# Side-chain requirements of a minibinder for a family 28 glycosyl transferase

The surface that the binder covers on this bacterial family 28 glycosyl transferase is formed by helices and their adjoining loops, and it mixes nonpolar side chains with basic ones. The binder has three helices and 64 residues, so any higher residue number belongs to the target. All structures and binding outcomes described here are computed, and none comes from an experiment.

Target sequence: MIFVTVGTQLAFDRLIEAVDVWAGNNPGETVFAQIGPGQYKPKNCTFADFVPPDKANELIRTADLIISHAGMGSILTALKYQKPILVLPRKASLGEHRNEHQLATAKWLGRKPGVFVADEANDIATILSSRSQLKSGDGISEYAQPAFTDRLKDCIDLA

Starting binder: DDKLLEILAKLYIEAMIALANGSDSSVLKAVILAIERFVENVLSEEQKERYDKYYDKLVEEYIQ

Backbone model:
Amino acid sequence: MIFVTVGTQLAFDRLIEAVDVWAGNNPGETVFAQIGPGQYKPKNCTFADFVPPDKANELIRTADLIISHAGMGSILTALKYQKPILVLPRKASLGEHRNEHQLATAKWLGRKPGVFVADEANDIATILSSRSQLKSGDGISEYAQPAFTDRLKDCIDLA
Amino acid sequence: DDKLLEILAKLYIEAMIALANGSDSSVLKAVILAIERFVENVLSEEQKERYDKYYDKLVEEYIQ
């Protein structure tokens, strides 16, 4: 299950529409979206305007992937639960935010393992085409899962 | 006072960069969130604009 959130105070129809289009082309994926005060109502995702904070935390804790605006709250919560998060920065130039600080947030925190950044809404589908590679901040586990673990077991058995 | 606004922006950005470059820290997260809440809920709109200018200046300096 993919959890999509725009936070609680500001609409982010650009993000919701991009995810909705992708979900329409990927009907095997289960997507739930918190759309806030947004006017775009997704057709290919289940959604709610708002969820209680306890429910939002439970959704993040149980999701396989978070897709979000580039807000510190969402990123820090995803990092806390070791969930991969894909962010799209809000742009003040599009009237989505008071300032351009989400661009800086995405630039710096996009360096952390498990944080993935779409520079534009069109990048979301491209990034999600490699969804299986969107892993939380355990890069060794991501690339050394079955083959590396099996090789370690063989070494231990021979010792 | 503009000195306070500049200090808040610097602390926020330095905490964000430290978090980005290091291990997870509950102290850095607490600092970031406290400053965000103060800026959004306590500052006037004029003070927010001045805070944003200090923030943007510091971001450009750190991007080098």

In the starting model, binder helix 1 lies across target M72, W108 and L109, helix 2 meets M72, L76 and R98, and helix 3 runs from R98 past H101 to K107 and W108. Each candidate is made from the best design so far, called the reference, and compared with it.

## The helical face and the R98 loop

A20→G appears to be neutral for predicted binding. The alanine rests on target W108, whereas glycine only grazes W108, R111 and K112, so the methyl group seems to contribute little. The starting design remains the reference.

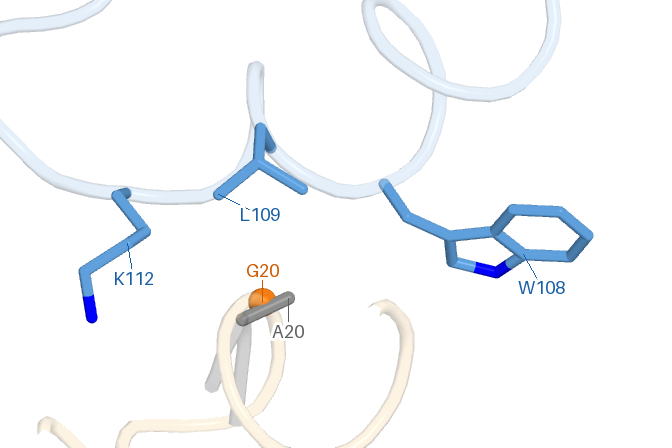
A20→G beside target W108, L109 and K112, with the old side chain in gray, the new one in orange and target residues in blue. Only one of the repeated predictions is pictured each time, with dashes for its possible hydrogen bonds; the text goes by what most predictions agree on, which may be fewer bonds.

I32→N is predicted to make the binder inferior to the reference. The isoleucine packs against target M72, while the asparagine variant cannot be placed with confidence. A polar amide is probably a poor partner for methionine, and the mutation is dropped.

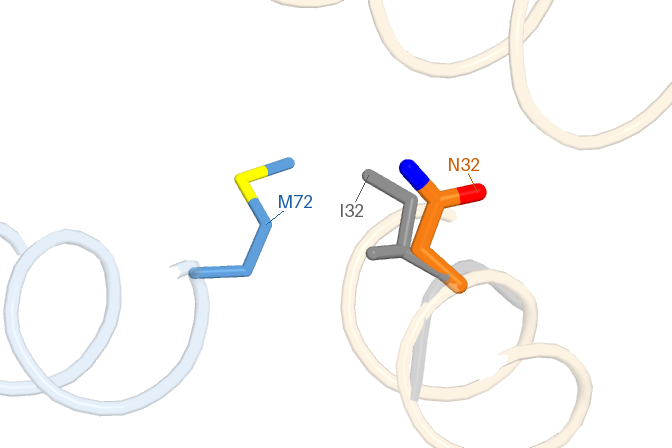
I32→N near target M72, with the variant laid onto the earlier pose.

With E40→W, K48→E, Y51→L and D56→G, the modelled interface is likely worse than that of the reference. No reliable pose emerges, and the set is discarded. In the reference, E40 forms a salt bridge with target R98, K48 lies against the same arginine, Y51 brushes H101 and D56 hydrogen-bonds to it. Removing two polar anchors could explain the decline, although no single mutation can be blamed.

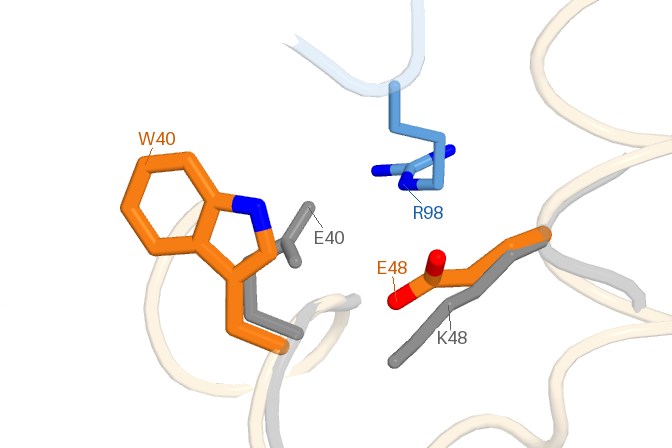
E40→W and K48→E near target R98, with the variant laid onto the earlier pose.

Upon F38→Y, V42→R and Y62→A, the complex is expected to form more readily. Positions 38 and 42 make no steady target contact before or after, and alanine at 62 still touches target W108, as the tyrosine did. The contacts do not explain the gain, but they suggest that the large ring is dispensable. All three mutations enter the reference.

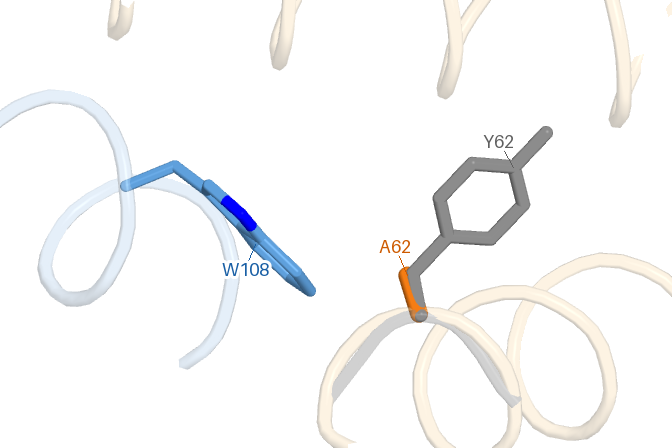
Y62→A beside target W108, with the old binder laid onto the new pose.

## Helices 1 and 2 against R151, F148 and M72

Together, E14→A, L28→V and E36→D disfavor binding in the prediction. Alanine at 14 still touches target R151 but cannot keep the glutamate's salt bridge. Valine at 28 retains the contact with F148, and position 36 stays marginal to M72. Binder V59, A62 and I63 also lose their packing on W108, so the cost may lie far from the mutated sites. The reference is unchanged.

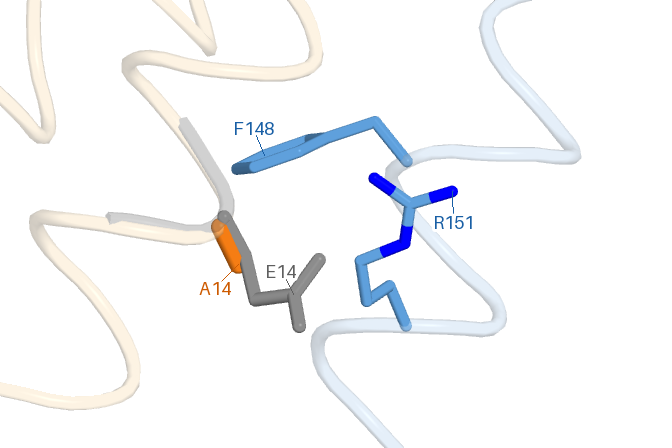
E14→A beside target F148 and R151.

Y12→R, A20→I and K29→R appear to compromise predicted binding severely. The candidate has no dependable pose and is rejected. Arginine at 12 replaces a ring packed on target M72 with a charge, and isoleucine at 20 adds bulk where alanine already meets W108. Arginine at 29 preserves the positive charge of a lysine that rests on L76, close to the like-charged target K80. Any of these could contribute.

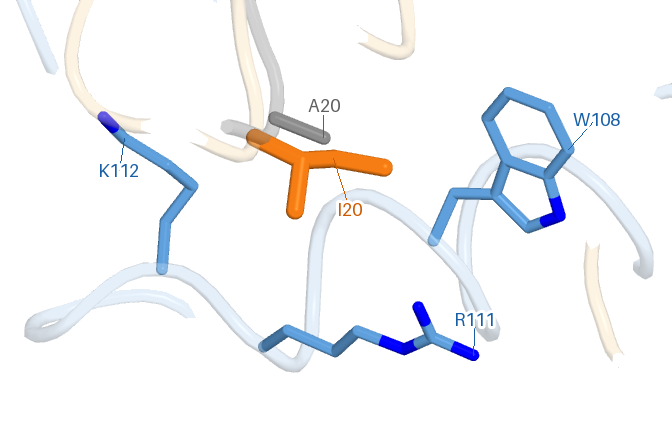
A20→I near target W108, R111 and K112.

## Helix 3 from H101 to K107

Y51→L, D52→E and Y55→T are predicted to leave the binder far inferior to the reference. The model finds no settled arrangement, and the mutations are not kept. In the reference, D52 forms a salt bridge with target R98, hydrogen-bonds to N99 and touches H101, against which Y55 also packs while Y51 barely reaches it. Glutamate conserves the charge but moves it outward, and threonine offers much less surface than tyrosine, so this region plausibly depends on exact reach and shape.

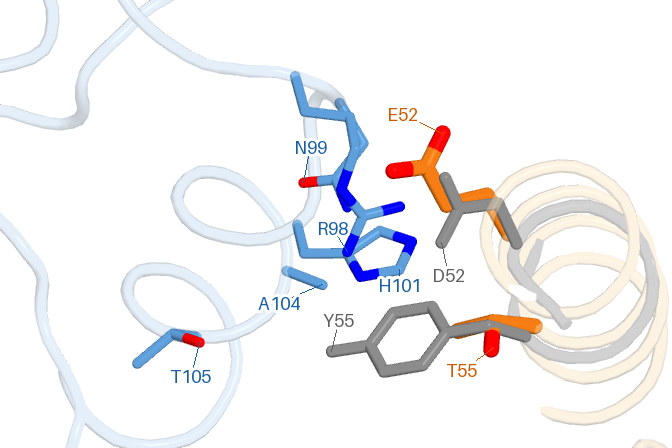
D52→E and Y55→T near target R98, N99, H101, A104 and T105, with the variant laid onto the earlier pose.

For I63→E, the computed interface is likely better than that of the reference. Like the isoleucine, the glutamate lies against target K107 and W108, but it adds a salt bridge to K107, the most plausible source of the gain. Elsewhere, binder S26 gains a backbone hydrogen bond with S141 and L33 packs on L76, while M16 leaves A104 and V59 leaves W108. E63 is carried forward.

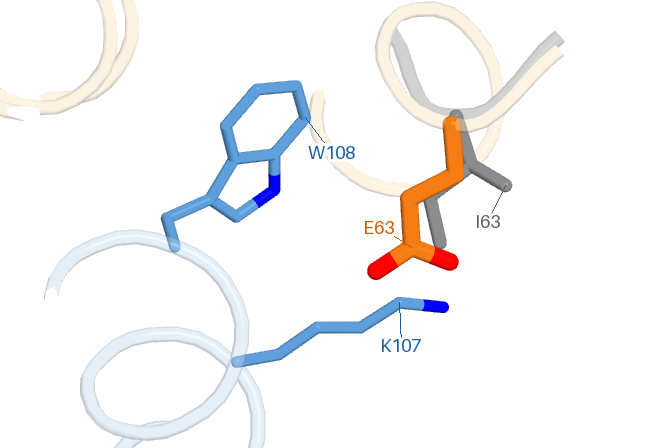
I63→E beside target K107 and W108.

## The L76 patch and the surroundings of W108

Upon K29→A and I32→L, the modelled complex forms more readily. Alanine keeps the contact with target L76 while removing a positive charge near K80, and leucine reaches both M72 and L76, where isoleucine reached only M72. Less repulsion and broader nonpolar packing are both credible causes, and the latter agrees with the poor showing of asparagine at 32. Although binder S25 loses contact with Y143 and A62 with W108, the pair joins the reference.

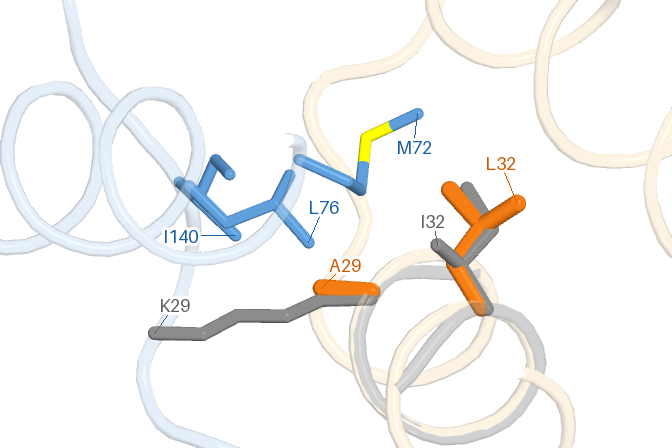
K29→A and I32→L beside target M72, L76 and I140, with the old binder laid onto the new pose.

A20→G with Q47→E has a neutral influence on predicted binding. Glycine again trades packing on target W108 for glancing contacts, and position 47 stays clear of the target. Binder M16 gains A104, and V59 and A62 gain W108, while D24 loses I140 and S26 loses a hydrogen bond to S141. These shifts may offset one another, and the reference stands.

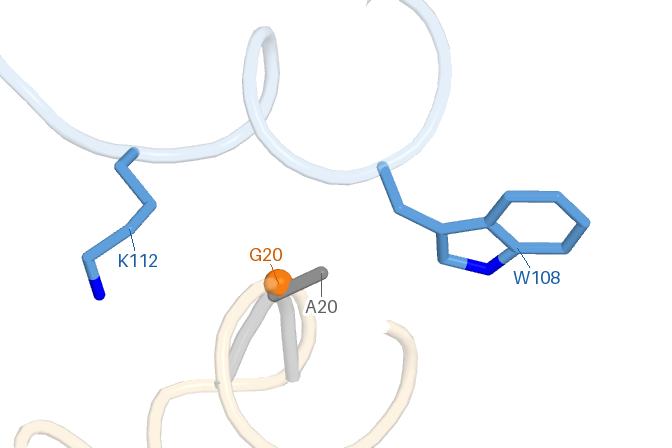
A20→G beside target W108 and K112, with the old binder laid onto the new pose.

E14→S, I17→V, A20→G and S26→P appear to boost predicted binding. Proline gives up the serine's hydrogen bonds to the backbone of target S141 and A144 and instead packs on I140 and S141. It may also stiffen the start of helix 2. Valine at 17 keeps the contact with W108, which glycine at 20 only skims, and position 14 has no steady partner in either model. Binder M16 gains A104, and S23 gains a backbone hydrogen bond to K112. A20→G was neutral alone, which points toward the other mutations without singling one out. All four are retained.

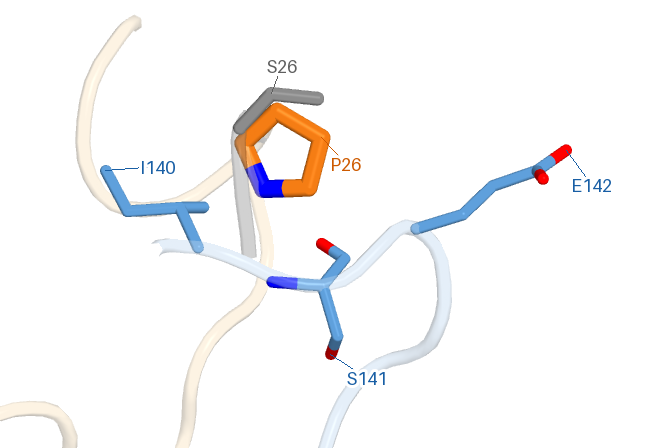
S26→P beside target I140, S141 and E142, with the old binder laid onto the new pose.

## The K112 edge and the periphery

Y12→F, L19→P, K48→R and V59→E are predicted to make the binder far inferior to the reference. The pose shifts. Proline, which tends to disrupt a helix, loses the leucine's packing on target L109 and its backbone hydrogen bond to K112, and the bonds from binder N21 to R111 and S23 to K112 also disappear. Arginine at 48 brings a like charge against R98, while phenylalanine at 12 still packs on M72. Glutamate at 59 keeps A104 and adds a salt bridge to K107 and a hydrogen bond to W108, evidently too little to compensate. The set is rejected.

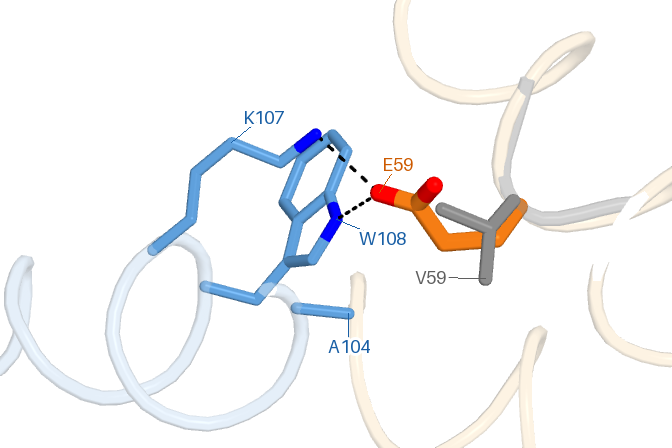
V59→E beside target A104, K107 and W108.

With A18→R, the computed interface is likely equal to that of the reference. Neither side chain engages the target steadily, which probably explains the tolerance. Binder Y38 picks up target I156 without evident benefit, and the mutation is not adopted.

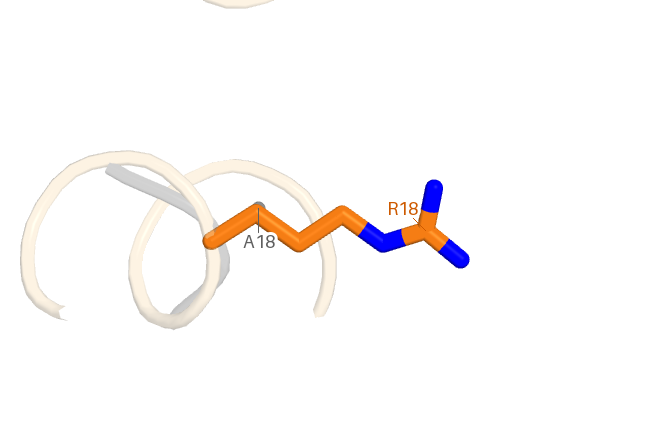
A18→R, with the old binder laid onto the new pose and no target residue close enough to be drawn.

Upon L19→F and E36→A, the complex is expected to form less readily. Phenylalanine keeps the leucine's contacts with target L109 and K112 and also reaches L76, L79 and I140, while alanine at 36 loses a faint contact with M72 and G73. However, binder Y12 leaves M72 and S23 loses its bond to K112. The larger ring may unsettle neighboring interactions, and the reference is kept.

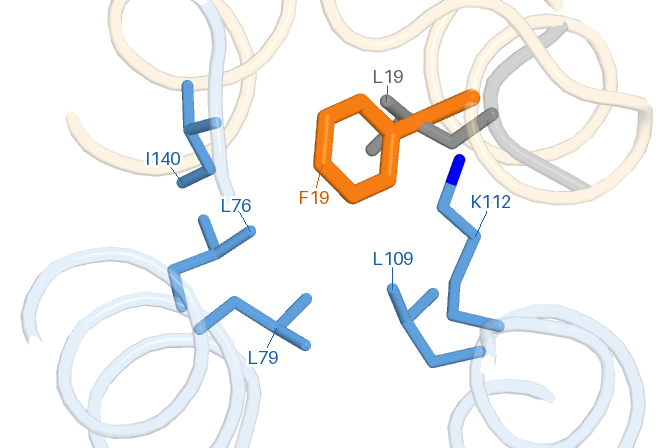
L19→F among target L76, L79, L109, K112 and I140, with the old binder laid onto the new pose.

In combination, L19→A, E36→A, E49→D and E63→D strongly disfavor modelled binding. No credible pose is found, and none is carried forward. Alanine at 19 removes most of the side chain that covers target L109, and aspartate at 63 may be too short to pair with K107. These are likelier causes than the mutations at 36 and 49, which have little or no target contact.

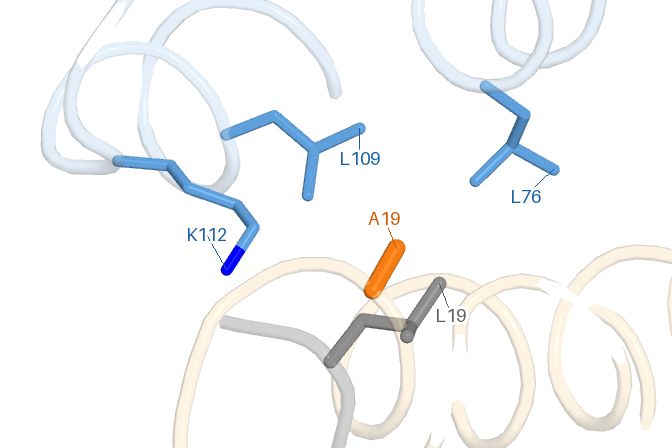
L19→A near target L76, L109 and K112.

K10→H, L19→F and V27→L appear to compromise predicted binding. Position 10 remains off the interface, and leucine at 27 packs on target F148 as valine does. Phenylalanine at 19 again spreads onto L76 and L79, and binder S23 again loses its bond to K112. The recurrence suggests that the ring is too bulky here, although it is never tested alone. The reference is unchanged.

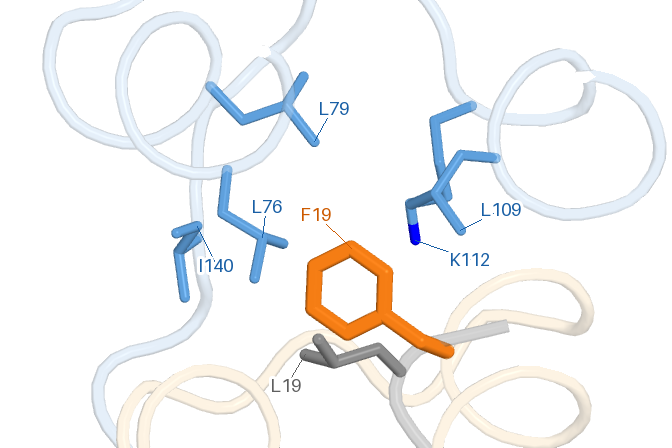
L19→F among target L76, L79, L109, K112 and I140.

K10→A, E36→G and L58→F leave the binder on par with the reference in predicted binding. Positions 10 and 58 have no steady partners, glycine at 36 gives up only the slight contact with target M72 and G73, and binder Y38 gains A159. The set is not adopted, but it implies that E36 is dispensable, which further implicates position 19 in the declines seen with E36→A.

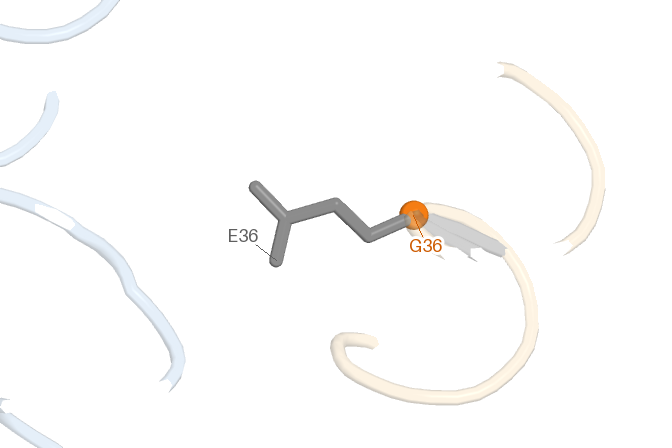
E36→G, with the old binder laid onto the new pose and no target residue close enough to be drawn.

For A18→R, Q47→E and E60→A, the modelled interface is likely as good as that of the reference. None of these positions holds a steady target contact before or after, so their charges seem to matter little. The reference stays.

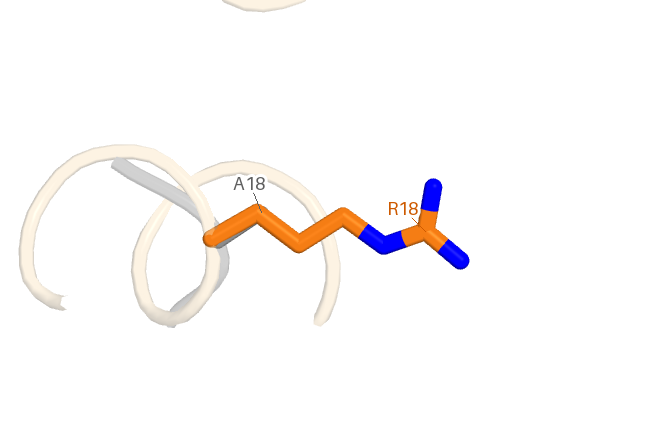
A18→R in the three-mutation candidate, with the old binder laid onto the new pose and no target residue close enough to be drawn.

## The complete interface

The best design carries E14→S, I17→V, A20→G, S26→P, K29→A, I32→L, F38→Y, V42→R, Y62→A and I63→E. It is predicted to bind far better than the starting design, and its interface is modelled with confidence.

Final binder: DDKLLEILAKLYISAMVALGNGSDSPVLAAVLLAIERYVENRLSEEQKERYDKYYDKLVEEAEQ

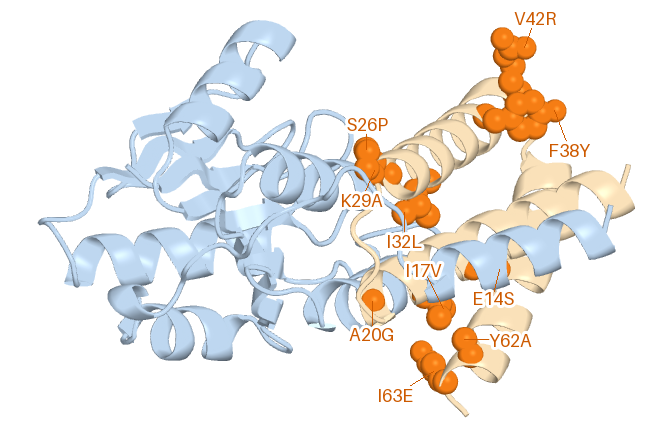
The final complex, with the target in pale blue, the binder in pale orange and the side chains that differ from the start as orange spheres.

The predictions favor a nonpolar center. Binder Y12, M16, V17 and L19 cover target M72, A104, W108 and L109, while A29, L32 and L33 cover L76, with L32 also reaching M72. P26 and V27 extend the packing to I140, S141 and F148. Position 32 appears to need an aliphatic side chain, and position 19 is best served by leucine, since every candidate with proline, alanine or phenylalanine there fares worse.

Around this center, the models favor well-placed polar partners. Binder E63 pairs with target K107, the one gain traced to a single mutation. D52 and D56 hydrogen-bond to N99 and H101, beside the packing of Y55 and V59, and N21 bonds to R111. Target K112 is held by the backbone of L19 and S23 and by a salt bridge from D24, which also bonds to the backbone of S141.

The predictions argue against a polar residue at 32 and, less directly because the mutations come in groups, against bulk at 19 or 20, positive charge near target K80 or R98, and disturbance of the side chains facing H101. Additional contacts at one position are not expected to help if they displace those around it.